Scientist: The target is a bacterial protein containing a HicB-like antitoxin domain: MKYYLSLPWRLEIVPDPDEGGYAAYYPELPGCVTVGETMESAAVNAEDAKRAWLEAALEDGGPIAEP

The starting binder is a nanobody, numbered sequentially along its chain like the target: QVQLQESGGGLVMTGGSLRLSCAVSGRTDSVKSAAWFRQAPGKEREFVSGMIFIIDRTYSADSVKDRFTISRDKTKNTVYLQMNSLKPEDTAVYYCAATNRLTSGPITGDSQYDYWGQGTQVTVSS

Predicted complex (target, then binder):
């Protein structure tokens, strides 16, 4: 787990056109998406989403494509 | 509270094209992502293509990524799967799936989706 968390995953943050606020996602982690009212809170929530995504993928036995 | 209805399946020749439709009804404004899965006889259900609406991004399995395209018409509340260059190995029942949650697991996992259609048969003949 620590190894994958240390990799330079790209985070993208975009405005949410439907509900306002922001969506944050990692293009290299398909399905790793979260939201926040501000860009800052979306980025904070993205760290939790990244950890959860990697845990789920590792439980499936990998492999995980690296950035 | 969300209902999915697939249509557009049928018999098609190798090399042909087919467009599947998934009509989304109920609380359609709550749907956050949709995907297509397929299941051939004697095989496990597998991910084909998926879309996350809020970031307008699509993902496809390697076996179909150059041939199949998922898309959405928000005004019609419909998700499509355009299937080109069809092969006999594409023969399967195709399922539309959707969720009203943003999830942090891989988009390929069927556990990520709460709502499922009944499936539509696609048969590709030689």
């Amino acid at each position: 787990m620590k190894y994958y968390l240390s990799l330079p995953w790209r985070l993208e943050i975009v405005p949410d056109p439907d509900e306002g606020g922001y969506a944050a996602y990692y293009p290299e982690l398909p399905g790793c998406v979260t939201v926040g009212e501000t860009m800052e809170s979306a980025a904070v929530n993205a760290e939790d989403a990244k950890r959860a995504w990697l845990e789920a993928a590792l439980e499936d036995g990998g492999p995980i494509a690296e950035p | 509270q969300v209902q999915l209805q697939e249509s557009g399946g049928g018999l098609v020749m190798t090399g042909g094209s087919l467009r599947l439709s998934c009509a989304v009804s109920g609380r359609t404004d709550s749907v956050k992502s949709a995907a297509w899965f397929r299941q051939a006889p004697g095989k496990e259900r597998e991910f084909v293509s998926g879309m996350i609406f809020i970031i307008d991004r699509t993902y496809s399995a390697d076996s179909v990524k150059d041939r199949f395209t998922i898309s959405r018409d928000k005004t019609k509340n419909t998700v499509y799967l355009q299937m080109n260059s069809l092969k006999p190995e594409d023969t399967a029942v195709y399922y539309c799936a959707a969720t009203n949650r943003l999830t942090s697991g891989p988009i390929t996992g069927d556990s990520q989706y709460d709502y499922w259609g009944q499936g539509t048969q696609v048969t590709v003949s030689s």

How does it sit?

Colleague: CDR2 covers the target's strands, with I52 against target G31 and V33, I54 against D16 and A23, I55 against Y25 and V33, and R57 against Y25. Binder Y59 and I107 meet target loop residue P30. In CDR3, L102 rests on target V35, while S104 and P106 reach helical A49, W53 and A57. Binder K32 and K74 form salt bridges with target E19 and D18. Every structure, gain, loss and tie here is a computational estimate rather than a measurement.

Scientist: What happens with R57Y in CDR2 and G105N in CDR3?

Colleague: The pair is predicted to destabilize the complex greatly. R57 lies against target Y25, and G105 grazes target P30, G31 and W53. Asparagine may crowd that space, but the variant has no reliable pose to show it.

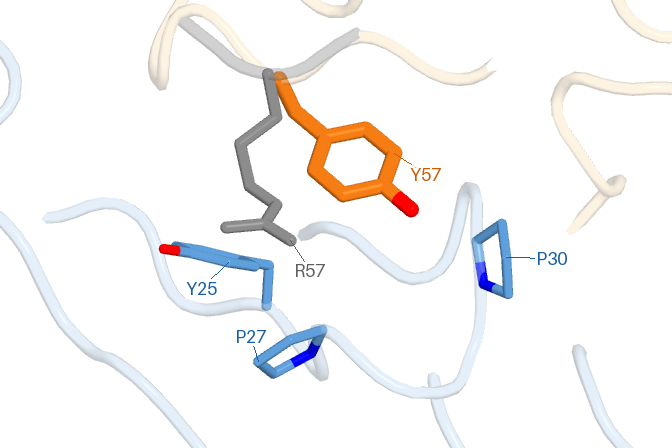
R57Y laid onto the earlier pose near target Y25, P27 and P30, with the old side chain gray, the new one orange and target residues blue. These views use one predicted model apiece and draw its polar contacts as dashes; some don't hold up in repeat predictions, and the text doesn't count them.

Scientist: And I52V, I54E, R57Y and Y59R, all in CDR2?

Colleague: The calculation strongly disfavors them and finds no dependable placement. I54E puts a carboxylate where isoleucine meets target D16, so repulsion is plausible. The others alter residues covering target V33, Y25 and P30, and could contribute too.

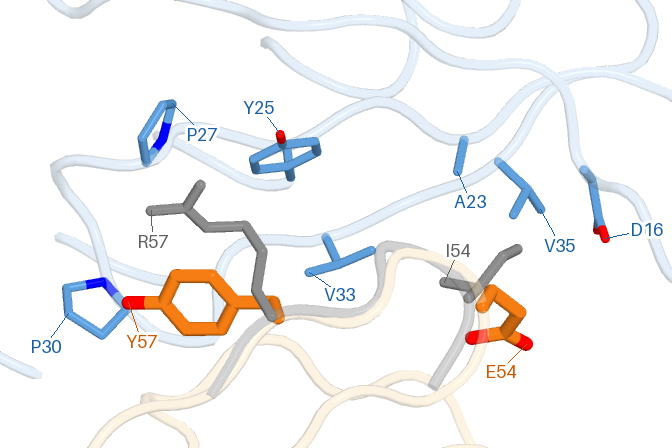
I54E and R57Y laid onto the earlier pose near target D16, A23 and Y25.

Scientist: What about I54T, S104G and I107T?

Colleague: They are expected to hurt badly, leaving the binder's position uncertain. Threonine offers less nonpolar surface to target A23 and P30 than the isoleucines do. Glycine removes the side chain beside target A49 and may loosen a backbone that hydrogen-bonds to target W53.

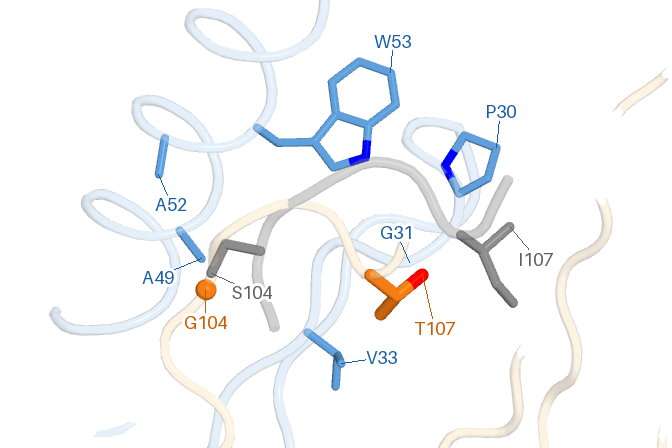
S104G and I107T with target P30, A49 and W53.

Scientist: Next, I55W in CDR2 with T103Y in CDR3?

Colleague: A large destabilization is predicted. I55 fits against target Y25 and V33, while T103 only brushes target G31 and V33. Both rings may be too bulky, though no trustworthy structure emerges to confirm that.

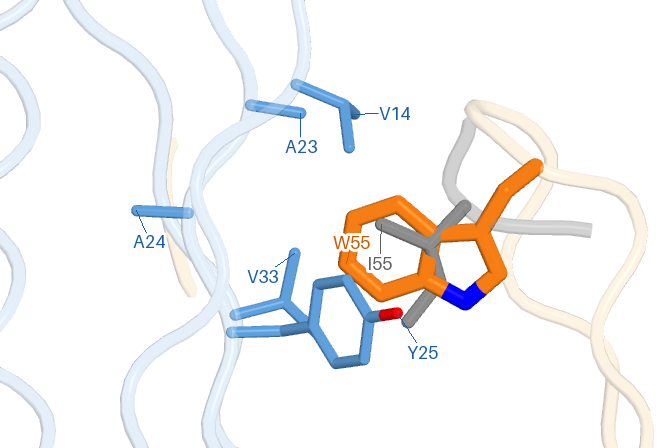
I55W with target V14, A23, Y25 and V33.

Scientist: How do I54Y and I55F fare together?

Colleague: They are heavily disfavored, again without a settled pose. The isoleucines cover target D16, A23, Y25 and V33. Flat rings preserve nonpolar surface but change its shape, so I infer that hydrophobicity alone is not enough here.

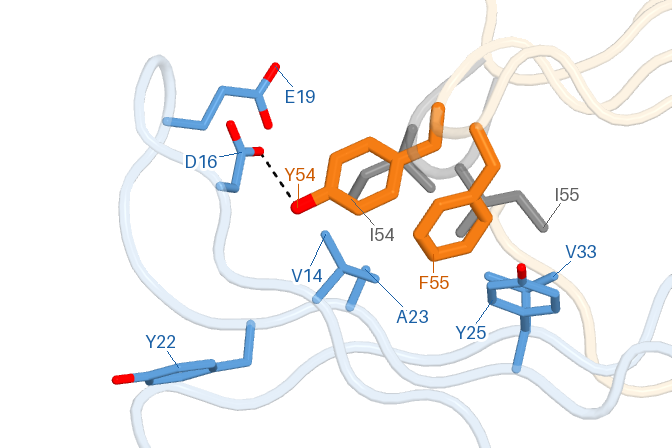
I54Y and I55F with target D16, A23, Y25 and V33.

Scientist: What does S33T in CDR1 do alongside R57E?

Colleague: This pair is predicted to stabilize the complex, giving the best design so far. E57 keeps the packing against target Y25 and adds a hydrogen bond to it, consistent with a carboxylate accepting from tyrosine's hydroxyl. Binder position 33 has no lasting contact either way. E57 is the likelier contributor, but it isn't tested alone.

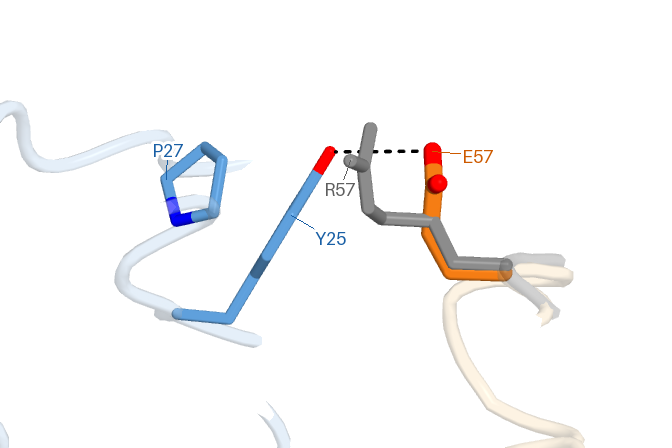
R57E with target Y25 and P27.

Scientist: Building on that, what about I54L, G105F and P106N?

Colleague: The calculation disfavors them by a wide margin. L54 still meets target D16 and A23, and the F105 and S104 backbones gain hydrogen bonds to target G31 and V33. However, N106 gives up proline's packing on target W53, A56 and A57 and merely skims P30. Binder I107 loses its backbone bond to target P30, while I52 and L102 lose packing on target V33 and T34. The new bonds apparently cannot offset those losses.

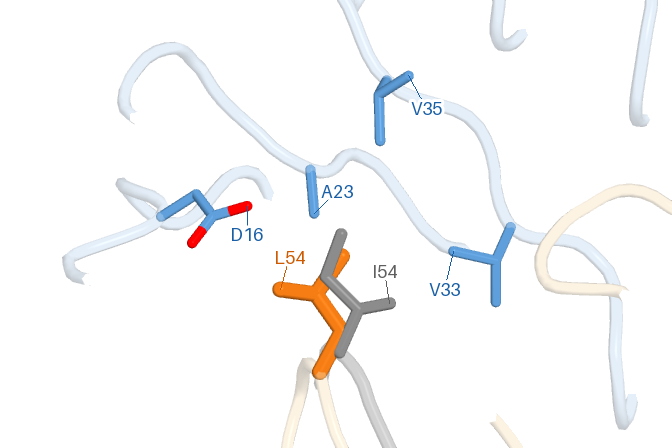
I54L with target D16, A23, V33 and V35.

Scientist: And I54P, S104D and P106L?

Colleague: They are expected to hurt severely, and no clear pose results. Proline could distort CDR2 beside target D16 and A23. Aspartate brings charge near target A52, W53 and A56, a nonpolar patch, and leucine removes the rigid ring lying on that helix.

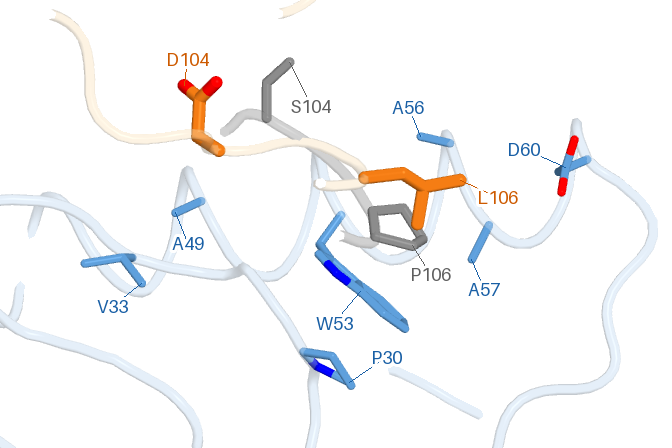
S104D and P106L with target A49, W53, A56 and A57.

Scientist: What comes of A34M in CDR1 with G105A and G109L in CDR3?

Colleague: The calculation favors them, so all three join the best design so far. L109 packs against target D60, where glycine made no regular contact. A105 keeps light contacts with target P30, G31, W53 and A56 and also brushes C32. Binder position 34 still has no steady partner. Added packing or a stiffer loop could explain the gain, though the substitutions cannot be separated.

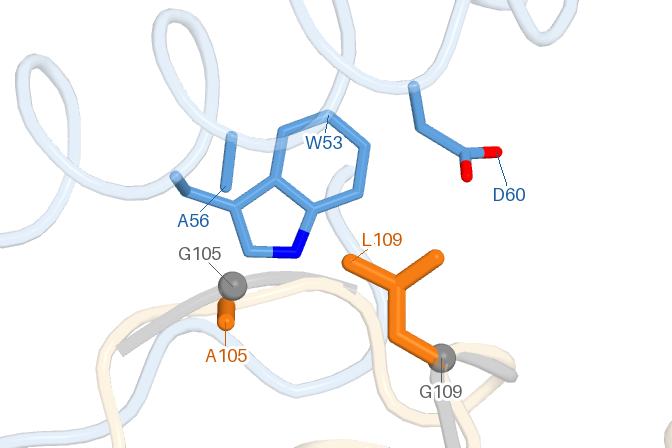
G105A and G109L with target W53, A56 and D60.

Scientist: From there, how about Y59F, L102G, P106Y and L109F?

Colleague: These are predicted to destabilize the complex sharply, with no reliable arrangement. Y59F removes a hydroxyl near target P30, and L102G drops a side chain grazing target V33 and V35. The larger rings replacing P106 and L109 may fit poorly against target W53, A57 and D60.

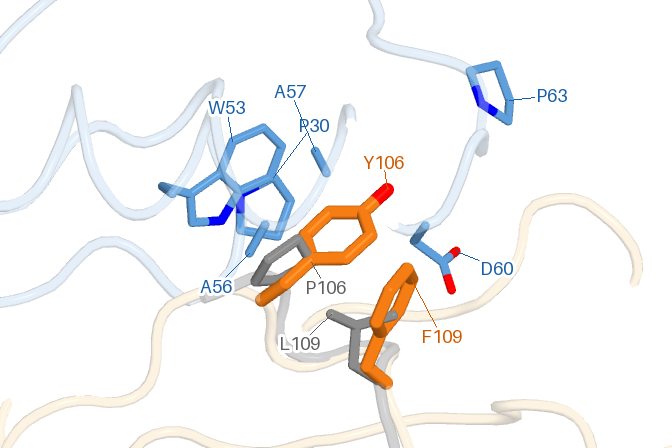
P106Y and L109F laid onto the earlier pose near target W53, A57 and D60.

Scientist: And K32N in CDR1 with P106I?

Colleague: That pair is strongly disfavored and yields no convincing pose. Asparagine cannot reproduce lysine's salt bridge with target E19. Isoleucine stays nonpolar beside target W53 and A57 but lacks proline's backbone constraint. Either could be responsible.

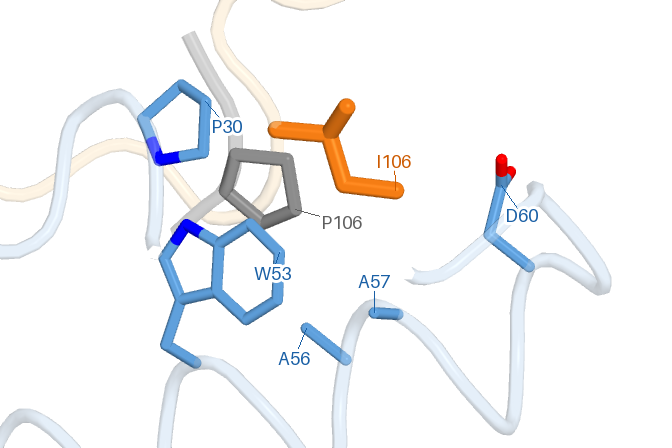
P106I with target W53, A56 and A57.

Scientist: What is the outcome for I55S and Y59N?

Colleague: They are expected to hurt considerably. S55 still touches target Y25 but no longer packs on V33, and N59 stays against target P30. Binder E57, though unchanged, loses its hydrogen bond to target Y25. Its larger neighbors may help hold it in place.

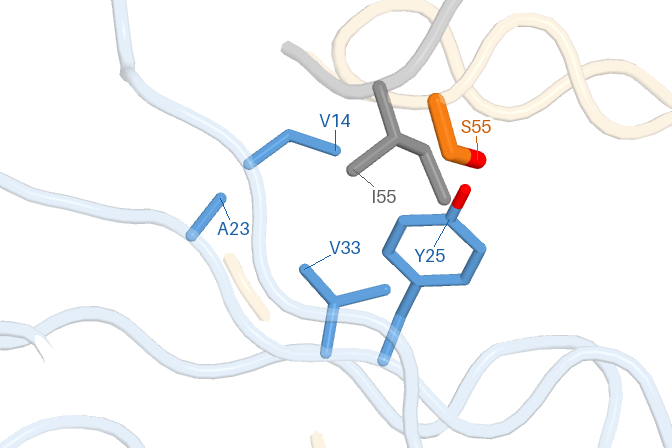
I55S with target A23, Y25 and V33.

Scientist: Take I55E, Y59H, L102F and P106Y next.

Colleague: The predicted destabilization is large, and the placement unresolved. Glutamate puts charge where I55 covers target Y25 and V33, and tyrosine again displaces the proline beside target W53. The substitutions near target P30 and V35 further obscure the cause.

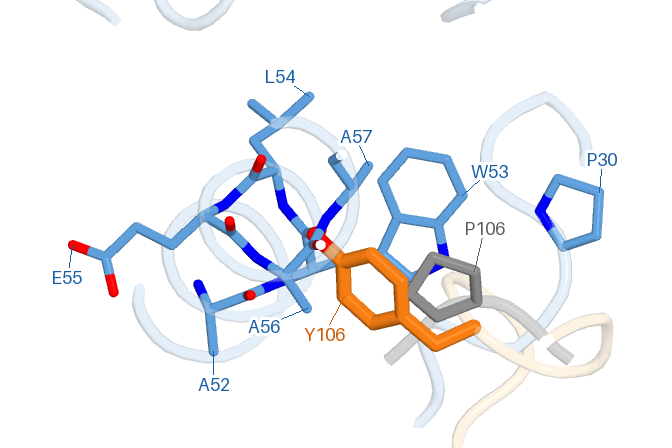
P106Y laid onto the earlier pose near target W53, A56 and A57.

Scientist: What about Y59L with T103G?

Colleague: The calculation comes out heavily against them. L59 retains contact with target P30, and G103 gains a backbone hydrogen bond to target V33. Yet binder E57 loses both its bond and its packing with target Y25. That bond also vanishes in the Y59N trial, suggesting that Y59 supports E57.

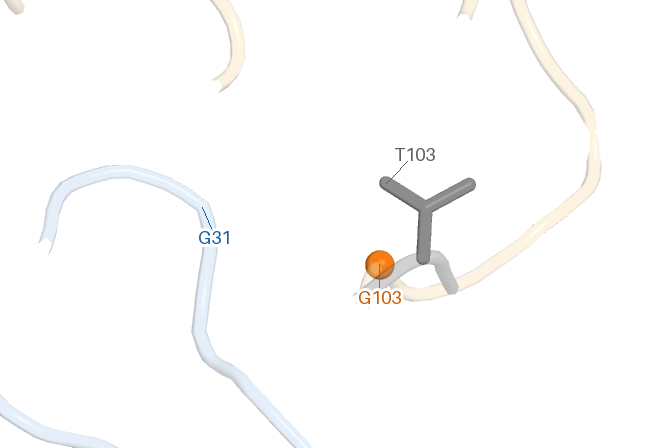
T103G with target G31.

Scientist: And D56N in CDR2, with T103A, S104A and D110L in CDR3?

Colleague: These are expected to help, and they form the best design so far. A103 still skims target G31 and V33. A104 keeps the packing on target A49 and the backbone bond to target W53. Binder positions 56 and 110 have no consistent partners before or after, so contacts don't explain the gain. Removing two negative charges might suit this acidic target.

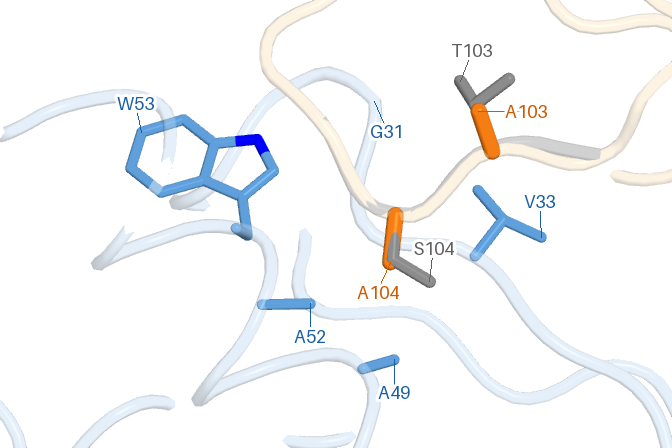
T103A and S104A with target G31, V33, A49 and W53.

Scientist: What if A104S is then combined with I107F?

Colleague: The complex is predicted to be greatly destabilized. S104 makes the same contacts as alanine. F107 packs on target P30 and G31 but loses isoleucine's backbone bond to P30, while binder A103 gains one to target V33. Since earlier best designs carry S104, I suspect phenylalanine shifts the loop.

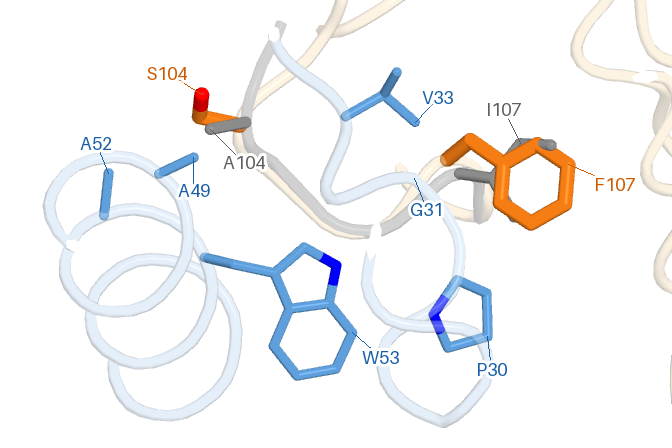
A104S and I107F with target P30, G31, A49 and W53.

Scientist: How about T99V and N100T in CDR3?

Colleague: They are predicted to make essentially no difference, and are not carried forward. Neither position keeps contact with the target before or after, which fits a neutral result.

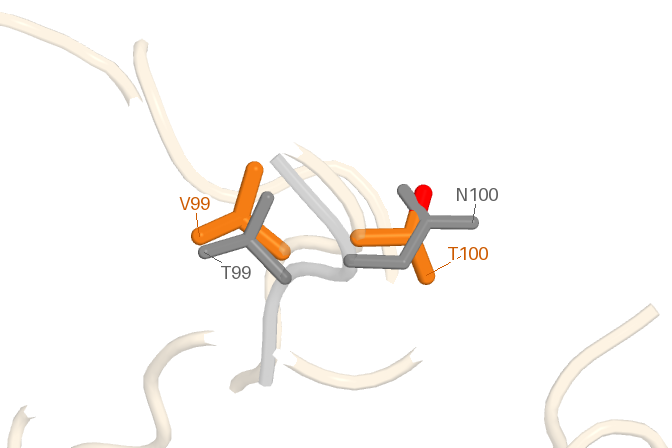
T99V and N100T, with no target residue close enough to be drawn.

Scientist: Which design comes out best overall?

Colleague: The one carrying S33T, A34M, D56N, R57E, T103A, S104A, G105A, G109L and D110L. The calculation favors it strongly over the start and models its interface with confidence. Its sequence is: QVQLQESGGGLVMTGGSLRLSCAVSGRTDSVKTMAWFRQAPGKEREFVSGMIFIINETYSADSVKDRFTISRDKTKNTVYLQMNSLKPEDTAVYYCAATNRLAAAPITLLSQYDYWGQGTQVTVSS

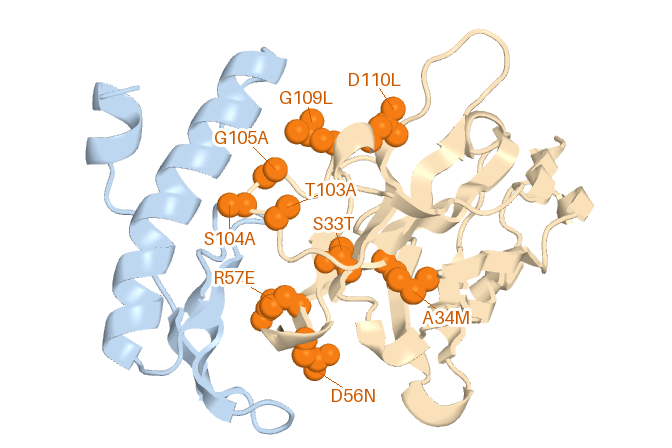
The whole final complex, with the target pale blue, the binder pale orange and side chains differing from the start as orange spheres.

Scientist: So what does this target want from a binder?

Colleague: On the target's strands, the predictions favor branched nonpolar side chains: binder I52, I54 and I55 over target A23, Y25 and V33, with L102 also on V33. They favor a hydrogen-bond acceptor, E57, at target Y25, and Y59 beside it on target P30. Binder K32 and K74 supply positive charges for target E19 and D18.

Along the target's helix, they favor small residues at binder positions 104 and 105, P106 against target W53 and A57, and L109 against target D60. Binder I107 adds packing and a backbone bond at target P30.

They disfavor combinations that replace I54, I55, Y59, P106 or I107, or put aromatic bulk into CDR3's contact stretch. Every trial changes several residues, so individual preferences remain inferences. Above all, the predictions warn against gaining a new backbone bond at the cost of the existing contacts with target Y25, P30 and W53.